The target is an MqsR family toxin of a type II toxin-antitoxin system, from Pseudomonadota: MPVKRRPHHDLARVKAKFATTDTLEATSTAIRNARDLGYSLLDIVAAVQALQHRDFVKSETAHSPPNSKVWHDTYNLAWDERFLYLKFAGETLIDVVLTSFKEVNND

The starting binder is a nanobody: QLQLVESGGGLVQAGGSMRLSCAASGSIADDFMGWHRQAPGKQRELVAAIIGDLTLYDDSVKGRFTISRDNTKNTVYLQMNSLKVEDTAVYYCARLDLGTSRRMYWGQGTQVTVSS

The two are predicted to dock like this:
């Protein structure tokens, strides 16, 4: 499946979309993982707003099941003495959702 | 090493106002700066943050608290109005250095006590 070295979902537009706790679109898994780390919805929004282009890891289409229309943008963010894995998945900015918010097991 | 020093805390009556200051030893322009608080027996919680031109607030303080920054003084402020007893906590300033270290730096905290 294709992999890109640039975000599929424009980061500035994602940050604008997820700028408040009311507009944050995140899966229950992402929210639960964040809560297990001690983070509220406000903390998730703040972490998304802290993302920069240099935090980008990769963009690739969905693998399970394969779907060439759905793109996963992966970021790694140094945050609150943790190293976080964030992933945004969707076909377009209209349906993009934060699907991962968890610690990368990396010291 | 960047250092953060909070000041401005103290005792205030409910309904009153107070301004907290957080002085940084270096530039804070374009960094993530936040105010957290920790009440006795509770976890530390993010209350307000400023990232570039964007300000964020927890729902419990929205409309009452205002975060701002003065880049010429390397200082972040938290203006707290209409204070409630439940705002009683130690308030901590935090910075995420988005440039070089990518570390979160914390001040030592300042006590805010709101009496009924």
């Amino acid at each position: 499946m294709p992999v890109k070295r640039r975000p599929h979902h424009d980061l500035a537009r994602v940050k604008a979309k997820f700028a408040t706790t009311d507009t944050l679109e995140a899966t229950s898994t992402a929210i639960r993982n964040a809560r297990d780390l001690g983070y509220s919805l406000l903390d998730i929004v703040a972490a998304v707003q802290a993302l920069q282009h240099r935090d980008f890891v990769k963009s690739e289409t969905a693998h399970s099941p394969p779907n060439s229309k759905v793109w996963h943008d992966t970021y790694n963010l140094a945050w609150d003495e943790r190293f976080l894995y964030l992933k945004f998945a969707g076909e377009t900015l209209i349906d993009v959702v934060l699907t991962s918010f968890k610690e990368v097991n990396n010291d | 090493q960047l250092q953060l020093v909070e000041s401005g805390g103290g005792l205030v009556q409910a309904g009153g106002s107070m301004r907290l200051s957080c002085a940084a030893s270096g530039s804070i322009a374009d960094d993530f700066m936040g105010w957290h608080r920790q009440a006795p027996g509770k976890q530390r919680e993010l209350v307000a943050a400023i990232i570039g031109d964007l300000t964020l607030y927890d729902d419990s303080v929205k409309g009452r608290f205002t975060i701002s920054r003065d880049n010429t003084k390397n200082t972040v402020y938290l203006q707290m109005n209409s204070l409630k007893v439940e705002d009683t906590a130690v308030y901590y300033c935090a910075r995420l250095d988005l440039g070089t270290s990518r570390r979160m730096y914390w001040g030592q905290g300042t006590q805010v006590t709101v009496s009924s």

The site spans helical target residues, including L42, A46, Q49, R54 and D55, the loop residue Q52, and a strand carrying A78 and W79, with D80 just beyond. Numbering runs sequentially along each chain, and residues below belong to the binder unless marked as the target's. All structures and effects on binding here are computed predictions, not laboratory measurements. Each design is built on, and compared with, the running best, initially the starting nanobody.

## Position 99

What does G99->Y do in CDR3? Predicted binding is about the same, so the start remains the running best. Glycine's backbone hydrogen bond to target R54 gives way to tyrosine packing against target Q52, perhaps an even trade.

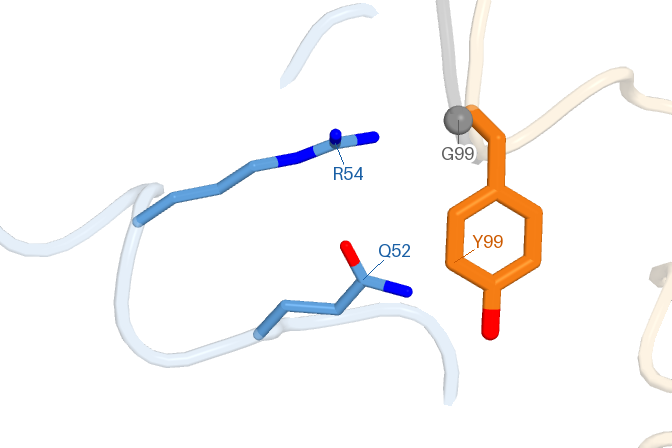
G99->Y is shown with the old residue in gray, the new in orange, and target Q52 and R54 in blue. The close-ups each come from a single predicted structure, whose polar contacts are dashed; the description keeps to bonds found in a majority of the models.

## Positions 32 and 99

How does F32->Y + G99->L fare? Predicted binding hardly moves, and neither mutation is kept. In CDR1, F32 touches target A46 and W79, whereas tyrosine touches only the latter. Leucine preserves the backbone bond to target R54, which therefore does not require glycine.

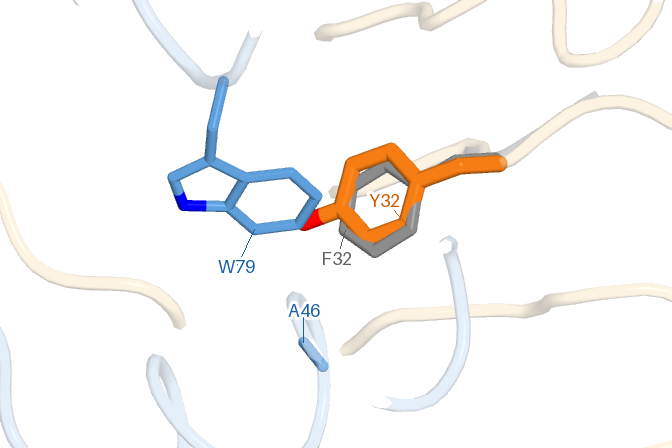
F32->Y is shown beside target A46 and W79.

## Positions 32 and 51

What comes of F32->R + I51->L? This design is predicted to bind far more weakly. F32 lies against target A46 and W79, and I51 in CDR2 against target Q49, but the variant cannot be placed reliably. A charge on that nonpolar patch may be costly, though neither mutation is tested alone.

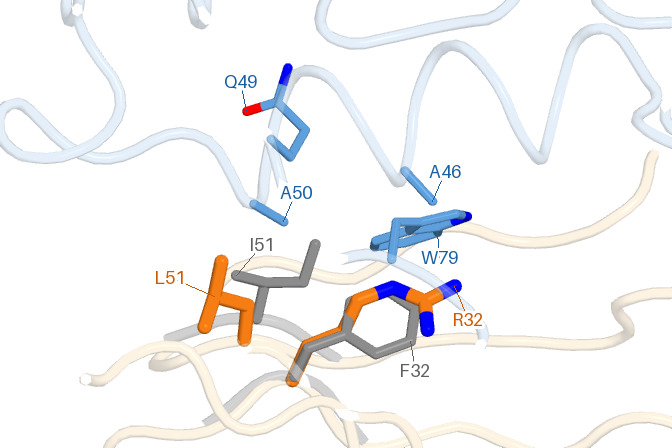
F32->R + I51->L is overlaid on the earlier pose, near target A46, Q49, A50 and W79.

## Positions 58 and 102

And D58->Y + R102->F? Predicted binding falls sharply, leaving the pose uncertain. D58 only grazes target L42, while R102 in CDR3 makes a salt bridge to target D55, hydrogen-bonds to target Q52 and rests on target A78. Phenylalanine can replace neither polar interaction, although both mutations may contribute.

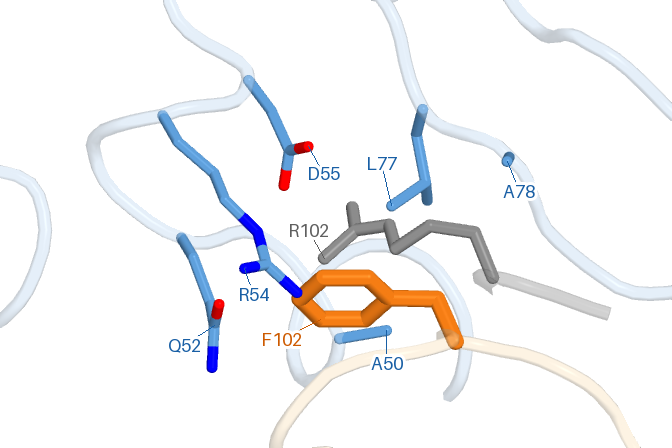
R102->F appears with target residues including Q52, R54, D55 and A78.

## Position 102

What does R102->Y do alone? The nanobody is predicted to bind much more weakly, with no dependable pose. Tyrosine removes a positive charge near target R54 but cannot form the salt bridge to target D55, suggesting that the attraction outweighs the repulsion.

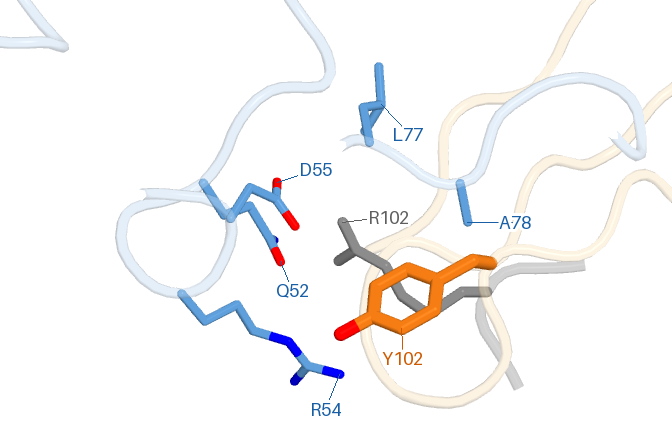
R102->Y is laid onto the earlier pose, beside target Q52, R54, D55 and A78.

## Position 98

Where does L98->M lead? It is predicted to bind more tightly and becomes the running best. Leucine touches target Q52; methionine keeps that contact, reaches target A50 and gains a backbone hydrogen bond to target R54. Its flexible, unbranched side chain may let CDR3 settle closer.

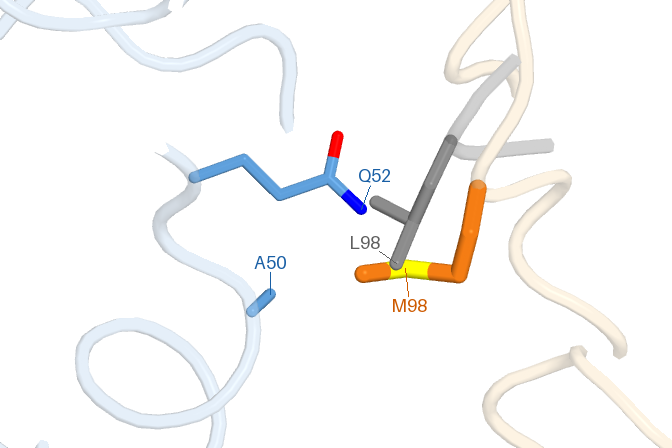
L98->M is shown with target A50 and Q52.

## Positions 54 and 56

How does L54->S + L56->M compare? The pair is predicted to bind more weakly and is dropped. Serine loses leucine's contact with target Q49, while methionine at 56 keeps target L42 and V45 but loses target A46. Thinner CDR2 packing along the helix is a plausible cause.

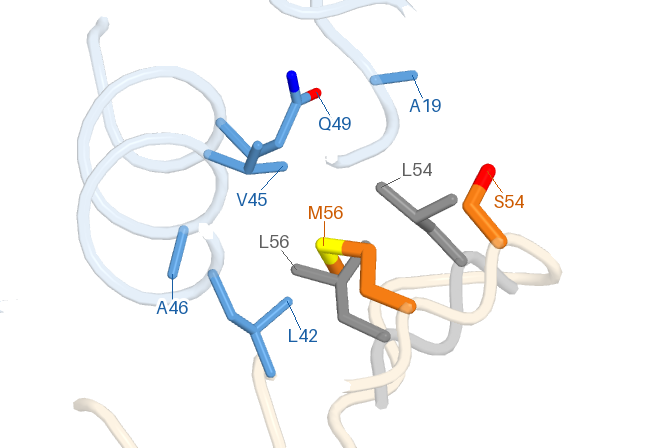
L54->S + L56->M appears with target A19, L42, V45, A46 and Q49.

## Positions 58 and 99

What follows from D58->F + G99->E? Much weaker binding is predicted, and the new contacts are uncertain. Beforehand, D58 brushes target L42 and the G99 backbone bonds to target R54. Glutamate might seem a natural partner for that arginine, and these contacts do not explain the loss.

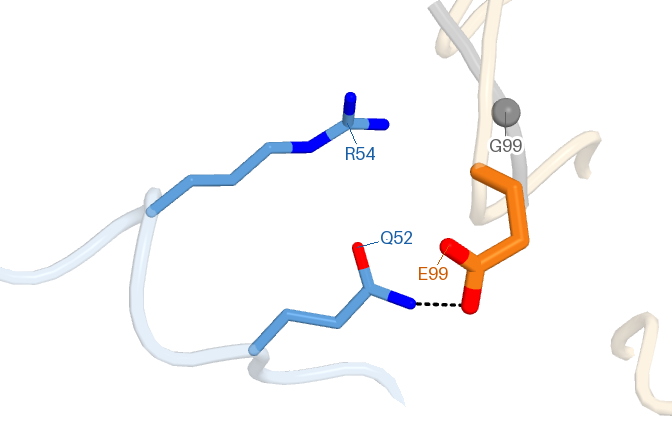
G99->E is drawn next to target Q52 and R54.

## Positions 58 and 98

What about D58->I + M98->W? This design is predicted to bind far more weakly and has no reliable placement. Tryptophan may be too bulky where methionine fits against target A50 and Q52. Yet every design replacing D58 has fared badly, so that mutation could matter despite the residue's marginal contact.

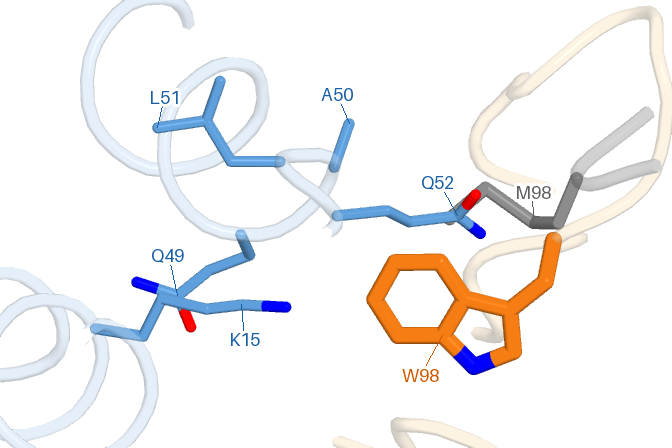
M98->W is shown among target K15, Q49, A50, L51 and Q52.

## Positions 51 and 104

What is the effect of I51->T + M104->G? Predicted binding weakens greatly, with no trustworthy pose. In the running best, I51 skims target Q49 and M104 leans on target D80. Both mutations remove nonpolar bulk, and glycine may also loosen CDR3, but their shares cannot be separated.

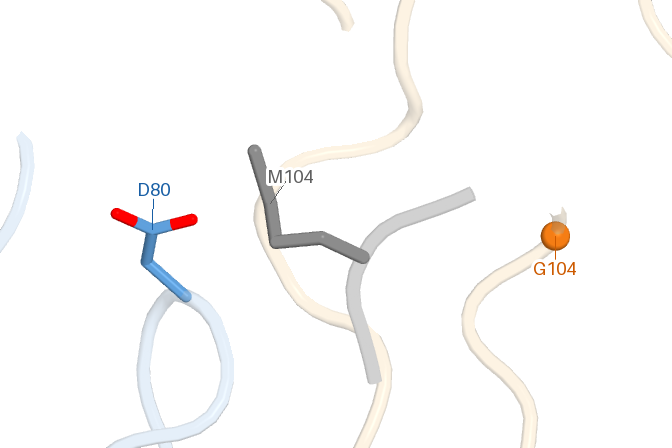
M104->G is superimposed on the earlier pose, next to target D80.

## Charge at position 102

How does the charge reversal R102->E turn out? It is predicted to bind far more weakly. The variant's pose is unresolved, but glutamate would put a negative charge where arginine pairs with target D55. Any attraction to target R54 apparently fails to compensate.

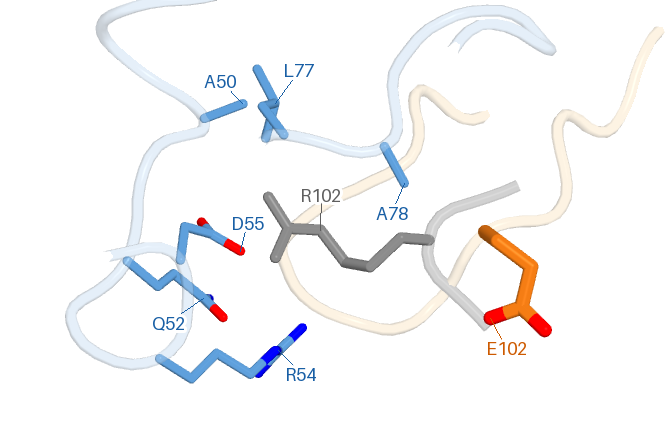
R102->E is overlaid on the earlier pose, near target Q52, R54, D55 and A78.

## Position 102 alongside M98

What does R102->Y do now that M98 is present? Predicted binding is again far weaker, without a settled pose. The extra contacts at 98 seem unable to stand in for arginine's salt bridge to target D55 and its packing against target A78.

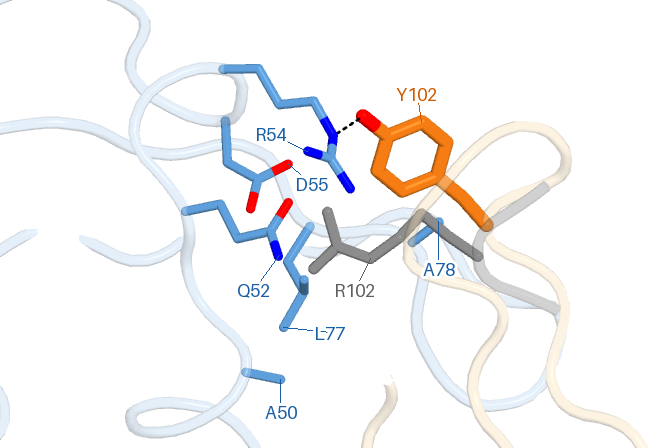
R102->Y appears with target residues including A50, R54, D55 and A78.

## Position 30

How does D30->G affect the design? Predicted binding is essentially unchanged, and the mutation is not carried forward. Neither residue makes a lasting contact with the target, which probably explains the tolerance at this CDR1 position.

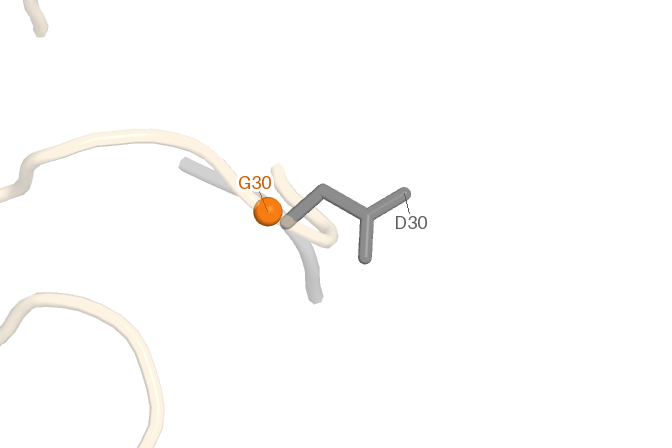
D30->G is shown with no target residue near enough to draw.

## Position 104

What happens with M104->W? The design is predicted to bind more tightly, so W104 joins M98 in the running best. Methionine rests on target D80, whereas tryptophan only brushes target W79 and D80.

The gain may arise elsewhere, through a small shift in pose. Framework residues D59 and K62 acquire hydrogen bonds to target T21, and R102 reaches target L77, although F32 loses target W79 and L56 loses target A46.

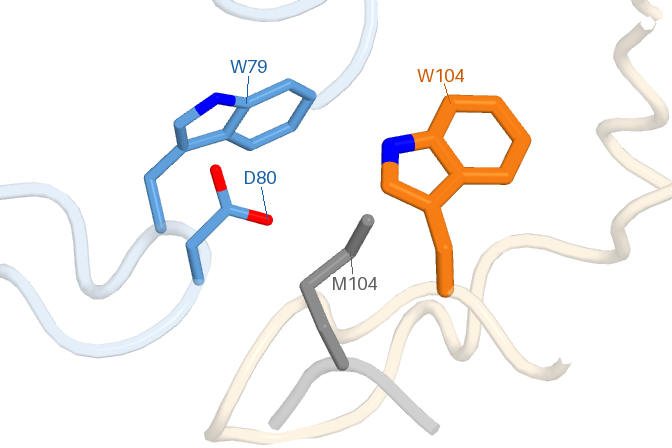
M104->W is drawn beside target W79 and D80.

## Position 32

How does F32->D perform? The prediction is much weaker binding, with no clear pose. Phenylalanine covers target A46, whose methyl group offers a carboxylate nothing in return for shedding water. Together with the earlier arginine design, this suggests that charge suits the position poorly.

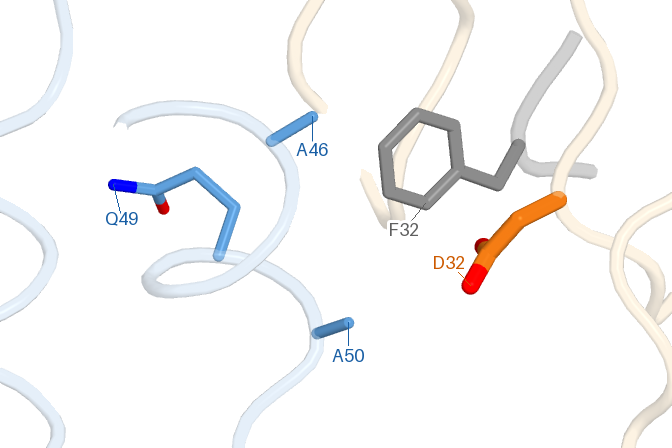
F32->D is shown with target A46, Q49 and A50.

## Positions 32 and 96

What does F32->L + L96->Y bring? It is predicted to bind more tightly and becomes the running best. Leucine at 32 keeps the contact with target A46. Tyrosine at 96 retains leucine's packing against target W79, adds target A50 and hydrogen-bonds to the backbone of target A78.

Elsewhere, L46 gains target D43, W104 settles on target W79, L56 trades target L42 for target A46, and R102 leaves target L77 and W79. Tyrosine's longer reach and hydroxyl offer a plausible explanation, but neither mutation can be credited alone.

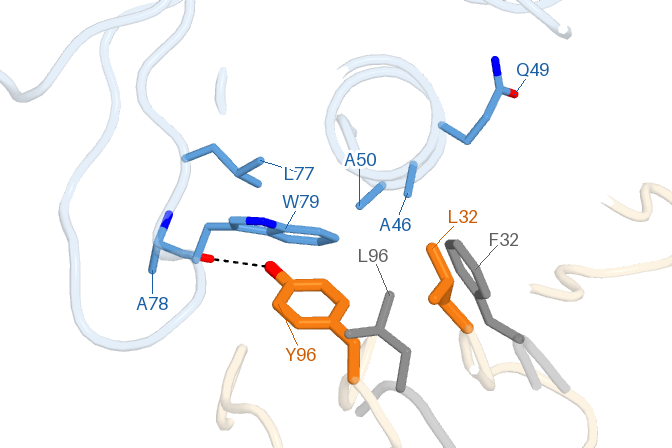
F32->L + L96->Y appears with target residues including A46, A50, A78 and W79.

## What the target wants

The best design overall carries F32->L + L96->Y + L98->M + M104->W and is predicted to bind far more tightly than the start, with a confidently modelled interface.

Its sequence is: QLQLVESGGGLVQAGGSMRLSCAASGSIADDLMGWHRQAPGKQRELVAAIIGDLTLYDDSVKGRFTISRDNTKNTVYLQMNSLKVEDTAVYYCARYDMGTSRRWYWGQGTQVTVSS

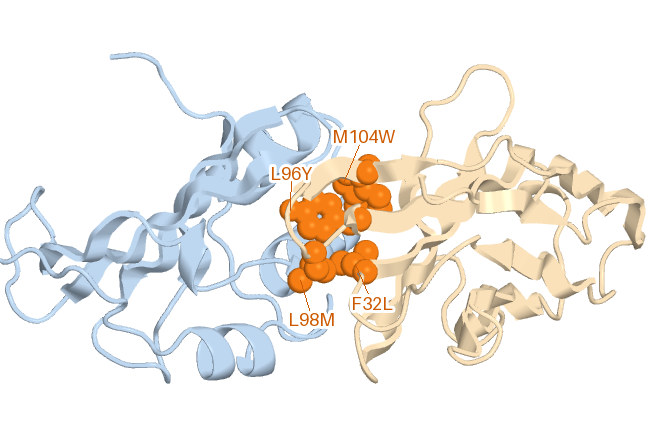
The final complex shows the target in pale blue, the binder in pale orange, and side chains that differ from the start as orange spheres.

The predictions favor a CDR3 that combines packing with a few polar anchors. The clearest preference is arginine at 102, paired with target D55. Around it, they favor flexible methionine at 98 against target A50 and Q52, tryptophan at 104 beside target W79 and D80, and tyrosine at 96, tested only with L32, bonding to the target strand. The backbone at 98 and 99 engages target R54.

Along the target helix from L42 to Q49, the favored design presents nonpolar side chains at binder positions 32, 46, 51, 54 and 56. In the framework, D59 hydrogen-bonds to target T21 and K62 forms a salt bridge with target D22. Position 30 tolerates glycine, and 99 tolerates tyrosine or, alongside Y32, leucine.

The predictions argue against replacing R102 or putting a charge at 32. On the less certain evidence of paired mutations, they also discourage shrinking 51, 54 or 104, replacing D58 with a hydrophobic residue, and introducing methionine at 56, tryptophan at 98 or glutamate at 99.